# Designing a nanobody against a Chara braunii ADF-H domain protein

The target is an ADF-H domain-containing protein from Chara braunii.

Target sequence: MAMLASAYTVEKECKLRFLELQRHKEYPYITYKIDRRAKTVIVDKCGRLGEGYDDLIAALPENEPRYAVFDYDYTTPDNCEKSKIIFIFWSPDKTGVRTKMVYALSRNQVREELDGVQIELQATEVSELDLEIIKAKAR

Starting nanobody, numbered sequentially along the chain: DVQLVESGGGVVQPGGSLRLSCVASGYISSFPFMGWYRQAPGKEREKVAHIYKNGNTRYADSAKGRFTISRDESKNTVYLQMNSLRPEDTAAYYCRAVRFGSSGSYWGQGTLVTVSS

Modelled complex:
Amino acid sequence: MAMLASAYTVEKECKLRFLELQRHKEYPYITYKIDRRAKTVIVDKCGRLGEGYDDLIAALPENEPRYAVFDYDYTTPDNCEKSKIIFIFWSPDKTGVRTKMVYALSRNQVREELDGVQIELQATEVSELDLEIIKAKAR
Amino acid sequence: DVQLVESGGGVVQPGGSLRLSCVASGYISSFPFMGWYRQAPGKEREKVAHIYKNGNTRYADSAKGRFTISRDESKNTVYLQMNSLRPEDTAAYYCRAVRFGSSGSYWGQGTLVTVSS
């Protein structure tokens, strides 16, 4: 029985850059996009050291989806320093339905390649990405 | 091309107040969010407050209860009302506007706030 796969493949660079973020803190964030022609998920942007969450938001397109990871560093109320890797599925309302479906179908495969994601967010507009939402989920 | 022009900085005694203004060349409602940042000498730039397109506001812990960010779309301006100022609030204050899909964001030139007795 032939398996009809509609999910796109994840390019090896995606996991490579993620491991650099996860293990070495090389980037504060990474964005990923779909190359529709190649039917692959590819790296879109790696953040520079010194950039933060607001810079990740600035890197998101207004009318196209992205996957993203963010290395969230925080201090607990009892003064323990911690970090968590946040996975964001950005799916803005101004995106065409077909494009939204392509990203939605590939989401789980991308997440599986990015082993070690601890918190997931989906957003259709920027206020759904407020850092206070992340803080609440991080506890 | 968006230009942001800050004003309202100056020298004030501890306990005093200042109101910073940031006039934008584009409609302020078109940005996902705008905010105020500051940089004290020898320190890294830090966010003080920001306001989302939907009107919701957020503040750094150091600003809560003392500072208020607001906007006036009729004047195309974002404000930072700063009350109960302290010497540690001394910094250059910058307005920032974030636009989707840009090469980053737009920054103003800064306005200097000095709090000294």

All structures and binding effects here are computed predictions, not measurements.

## The CDR1 and CDR3 loops

Problem: What happens with tyrosine in place of the nanobody's Phe33 (CDR1) and tyrosine in place of Gly104 (CDR3)?

Solution: The variant is predicted to bind better than the start and becomes the current lead. The starting nanobody has no reliable placement on the target, whereas now Tyr33 rests against the target's Asp54 and Tyr104 grazes its Asp55 and Ala58. Either substitution could be responsible.

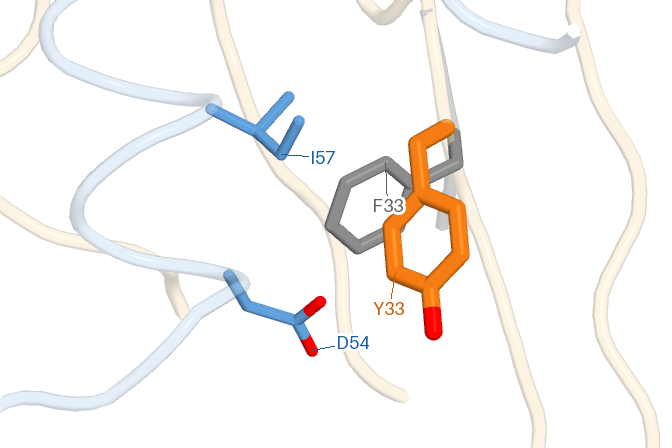
Tyrosine in place of Phe33 near target Asp54 and Ile57, with the old side chain gray, the new one orange and target residues blue. Each close-up shows one of several predicted models, with close polar atoms joined by dashes; the discussion ignores those that don't recur across predictions.

Problem: How does tyrosine in place of Gly101, in CDR3, fare?

Solution: It scores far below the current lead. Gly101 makes backbone-to-backbone hydrogen bonds with the target's Ala58 and Leu60, and with tyrosine no convincing complex emerges. Such a close approach probably needs glycine's small size or flexibility.

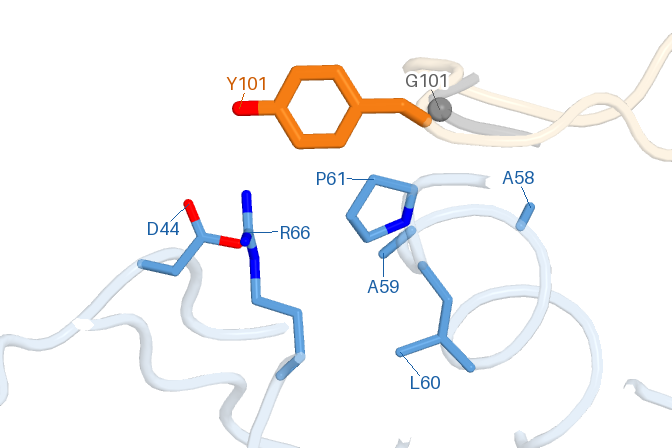
Tyrosine in place of Gly101, near target Ala58, Ala59, Leu60 and Pro61.

## CDR2 and its neighbors

Problem: What about isoleucine in place of Tyr52, in CDR2?

Solution: This variant is expected to be a much weaker binder. Tyr52 lies against the target's Val126, Ser127 and Asp130 and hydrogen bonds to Asp130. Isoleucine has neither the broad ring nor the hydroxyl, which may be why the binding mode becomes uncertain.

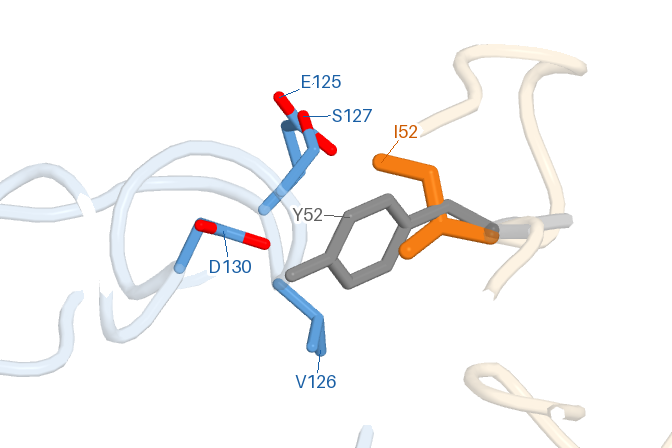
Isoleucine in place of Tyr52, overlaid on the lead's pose near target Val126, Ser127 and Asp130.

Problem: And leucine in place of Tyr52, with isoleucine in place of Pro32 in CDR1?

Solution: The pair is predicted to bind far worse, with no dependable docking. Pro32 sits against the target's Val126, so both substitutions disturb the same patch. Leucine cannot supply tyrosine's hydrogen bond, and the effect of Ile32 remains unknown.

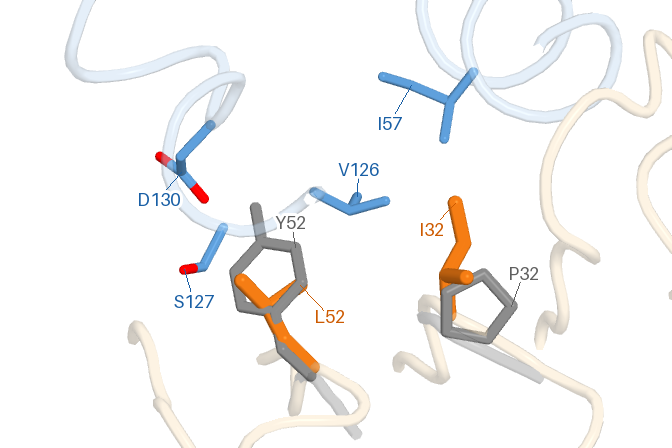
Leucine in place of Tyr52 and isoleucine in place of Pro32, overlaid on the lead's pose near target Val126 and Asp130.

Problem: What follows from valine in place of Tyr52 and aspartate in place of Ser103 in CDR3?

Solution: The variant scores far below the current lead and cannot be placed reliably. Ser103 only brushes the target's Lys45 and Glu51. Losing the better-connected Tyr52 may be explanation enough, though the added negative charge could contribute.

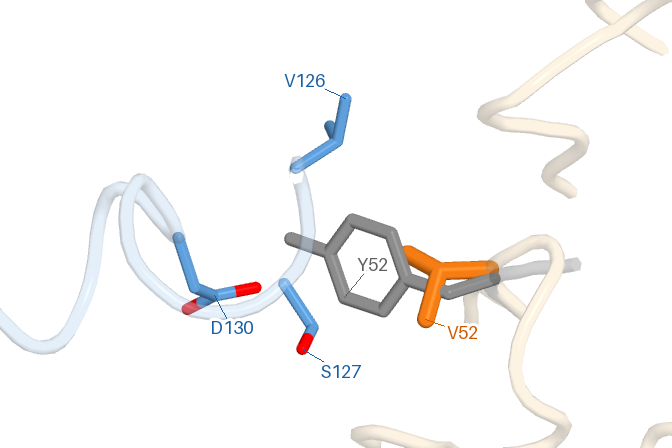
Valine in place of Tyr52, overlaid on the lead's pose near target Val126, Ser127 and Asp130.

## Along CDR3 and across to CDR2

Problem: Within CDR3, what do lysine in place of Arg96 and leucine in place of Phe100 do?

Solution: Together they are predicted to bind better, and this variant becomes the current lead. Lys96 keeps arginine's packing and salt bridge with the target's Asp54. Phe100 touches the target's Glu62 and Trp90, while Leu100 also reaches Ile57, Leu60 and Val126.

A branched aliphatic side chain may fit this largely hydrophobic patch better than a flat ring, although neither substitution is tested alone. The gain comes despite a lost hydrogen bond between the nanobody's Asn54 and the target's Glu125.

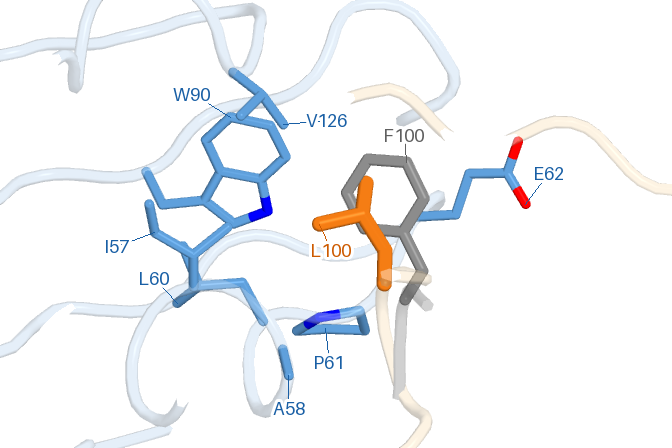
Leucine in place of Phe100, among target Ile57, Leu60, Glu62, Trp90 and Val126.

Problem: How do asparagine in place of Tyr52 and glutamate in place of Ser103 compare?

Solution: A much weaker binder is expected, and its position on the target is unresolved. Asparagine can hydrogen bond but lacks tyrosine's reach and packing surface. In the current lead, Ser103 makes a backbone hydrogen bond with the target's Ala58, which may also be disturbed.

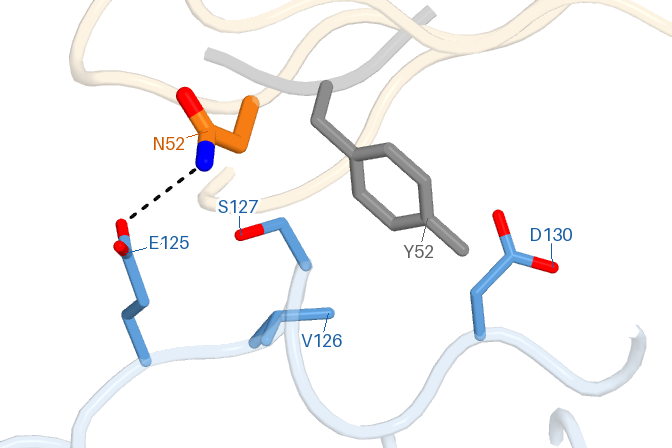
Asparagine in place of Tyr52, near target Val126, Ser127 and Asp130.

Problem: What does threonine in place of Ser105, in CDR3, change?

Solution: It scores about level with the current lead and is not kept. Serine skims the target's Asp54 and Asp55, while threonine, with its extra methyl group, packs against Asp54. That closer contact brings no clear predicted benefit.

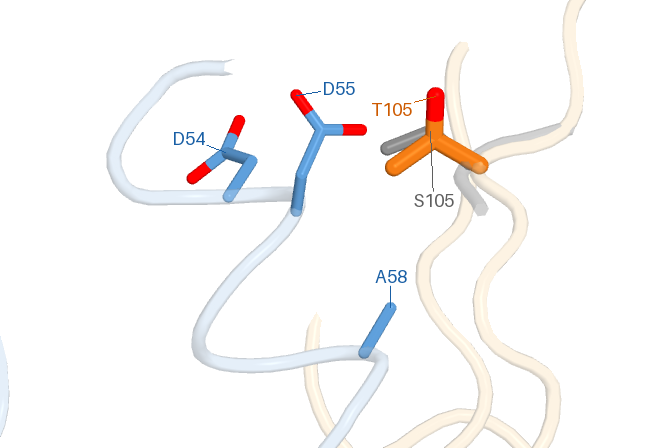
Threonine in place of Ser105, near target Asp54, Asp55 and Ala58.

Problem: What about glycine in place of His50, in CDR2, with phenylalanine in place of Ser103?

Solution: The variant is predicted to bind far worse and has no trustworthy pose. Glycine removes the side chain that hydrogen bonds to the target's Asp130, while phenylalanine adds bulk where the nanobody's backbone meets the target's Ala58. Either could be the cause.

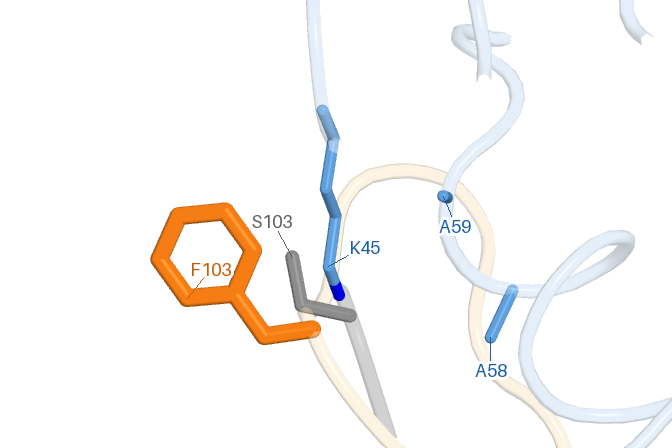
Phenylalanine in place of Ser103, near target Lys45, Ala58 and Ala59.

Problem: How does the nanobody respond to aspartate in place of Tyr52 and serine in place of Arg99 in CDR3?

Solution: It scores far below the current lead, without a well-defined complex. Arg99 makes only glancing contact with the target's Ala58. Aspartate gives up the ring at 52 and could repel the target's Asp130, though the loss of tyrosine, shared by every variant at this position, may suffice.

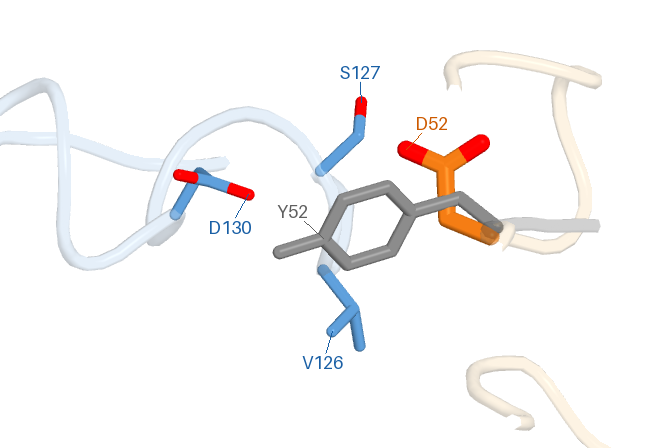
Aspartate in place of Tyr52, overlaid on the lead's pose near target Val126, Ser127 and Asp130.

Problem: In CDR3, what comes of alanine in place of Val98 and tryptophan in place of Leu100?

Solution: The combination is expected to be a far weaker binder, with no clear docking position. Val98 covers the target's Ile57 and Ala58, beside the patch Leu100 occupies. Shrinking one side chain while enlarging the other plausibly spoils the hydrophobic fit.

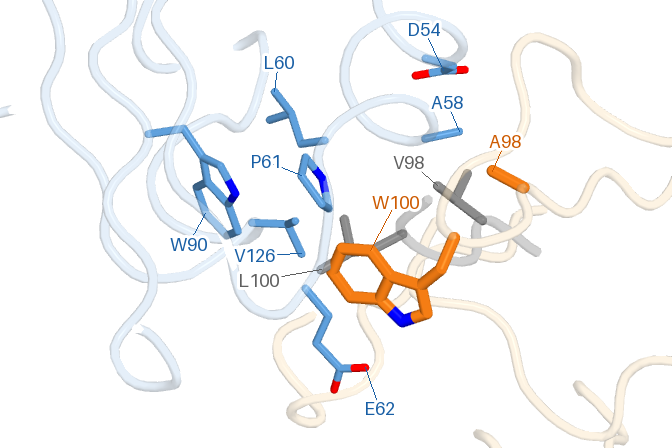
Alanine in place of Val98 and tryptophan in place of Leu100, near target Ala58, Leu60, Trp90 and Val126.

Problem: And tryptophan in place of Leu100 on its own?

Solution: This variant is predicted to bind worse than the current lead. Tryptophan keeps the target's Glu62, Trp90 and Val126 and adds Pro61, but loses Ile57 and Leu60, suggesting that it is too bulky to settle in as leucine does.

Elsewhere, the nanobody's Asn54 and Ser103 gain hydrogen bonds to the target's Glu125 and Lys45, respectively, while its Lys53 nears the like-charged target Lys94. The milder drop implies that Ala98 adds to the damage in the previous variant.

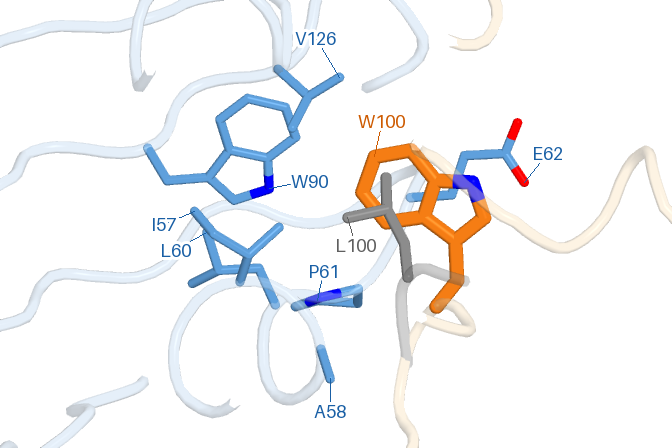
Tryptophan in place of Leu100, near target Ile57, Leu60, Pro61, Glu62, Trp90 and Val126.

## The loops facing the target's Asp54 and Ser127

Problem: What is the effect of glutamate in place of Tyr33?

Solution: The variant scores below the current lead. Tyr33 packs against and hydrogen bonds to the target's Asp54, whereas glutamate just brushes Val126 and would probably be repelled by the aspartate. The nanobody's Lys96 and Val98 also lose their packing on the target's Asp54 and Ile57, respectively.

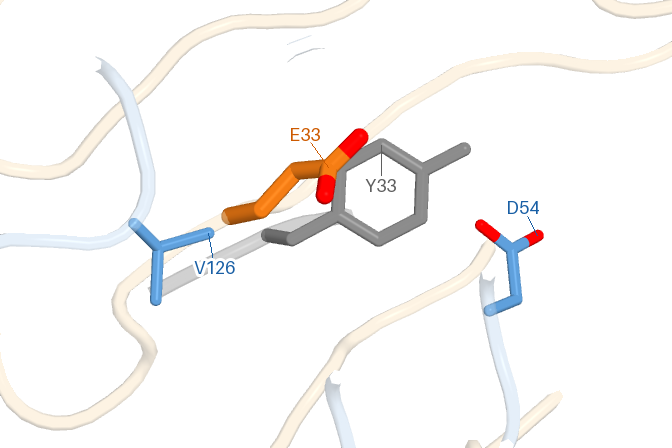
Glutamate in place of Tyr33, near target Asp54 and Val126.

Problem: How does lysine in place of Asn56, in CDR2, do?

Solution: It is expected to be a stronger binder and becomes the current lead. Both side chains only graze the target's Ser127, so the contacts do not explain the gain. A positive charge may suit the nearby target acids Glu125 and Asp130.

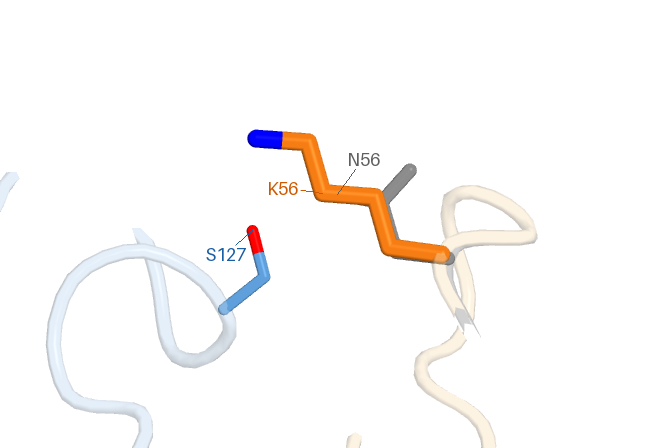
Lysine in place of Asn56, near target Ser127.

Problem: What happens with alanine in place of Pro32 and threonine in place of Ser105?

Solution: The variant is predicted to bind far better and takes over as the current lead. Ala32 keeps proline's contact with the target's Val126. Thr105 turns serine's light touch into packing on the target's Asp54 and Asp55, with a hydrogen bond to Asp55.

The nanobody's Tyr33 gains packing on the target's Ile57 and Val126. Its framework Lys47 forms a salt bridge with the target's Asp130 as its Arg58 loses one, and its Asn54 loses a hydrogen bond to the target's Ser127. Since Thr105 alone made little difference in an earlier lead, removing the rigid proline may let the interface resettle, but Ala32 is never tested alone.

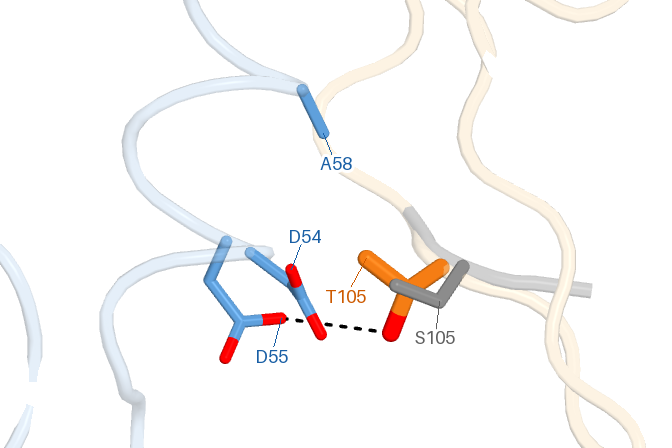
Threonine in place of Ser105, beside target Asp54, Asp55 and Ala58.

Problem: What do asparagine in place of Lys96 and tyrosine in place of Thr105 bring?

Solution: They score below the current lead. Asn96 hydrogen bonds to the target's Asp54 but gives up lysine's salt bridge and packing. Tyr105 keeps threonine's contacts, and the nanobody's Lys47 gains packing on the target's Glu132. The lost charge pair is the likelier cause, though the substitutions are not separated.

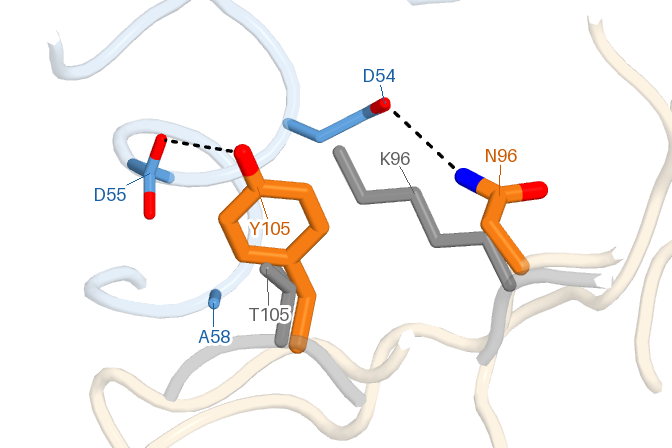
Asparagine in place of Lys96 and tyrosine in place of Thr105, near target Asp54, Asp55 and Ala58.

## The interface as a whole

The best design carries Ala32, Tyr33, Lys56, Lys96, Leu100, Tyr104 and Thr105. It has a confidently modelled interface and is predicted to bind far better than the start.

Final sequence: DVQLVESGGGVVQPGGSLRLSCVASGYISSFAYMGWYRQAPGKEREKVAHIYKNGKTRYADSAKGRFTISRDESKNTVYLQMNSLRPEDTAAYYCKAVRLGSSYTYWGQGTLVTVSS

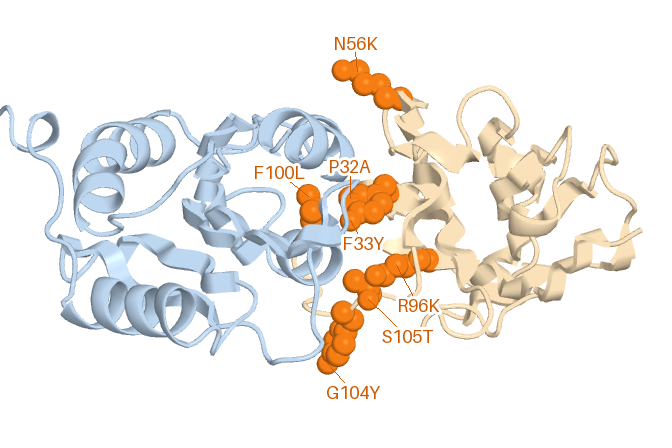
The final complex, with the target pale blue, the nanobody pale orange and side chains that differ from the start as orange spheres.

The predictions favor hydrogen bonds and positive charges against the target's acidic residues. The nanobody's Tyr33, framework Tyr37 and Lys96 converge on the target's Asp54, and Thr105 meets Asp55. Its His50, Tyr52 and Lys47 engage the target's Asp130, while Lys56 forms a salt bridge with Glu125 in the final model.

Between these acidic patches, the predictions favor moderately sized hydrophobic side chains: Val98 on the target's Ile57 and Ala58, and Leu100 on Ile57, Trp90 and Val126. Small residues at nanobody positions 101 to 103 appear to let the backbone pair with the target's Ala58 and Leu60, and alanine at 32, alongside Thr105, suits the spot against Val126.

They argue against replacing Tyr52, adding bulk at 100 or 101, placing an acid at 33 and, less certainly, shrinking Val98 or removing the positive charge at 96.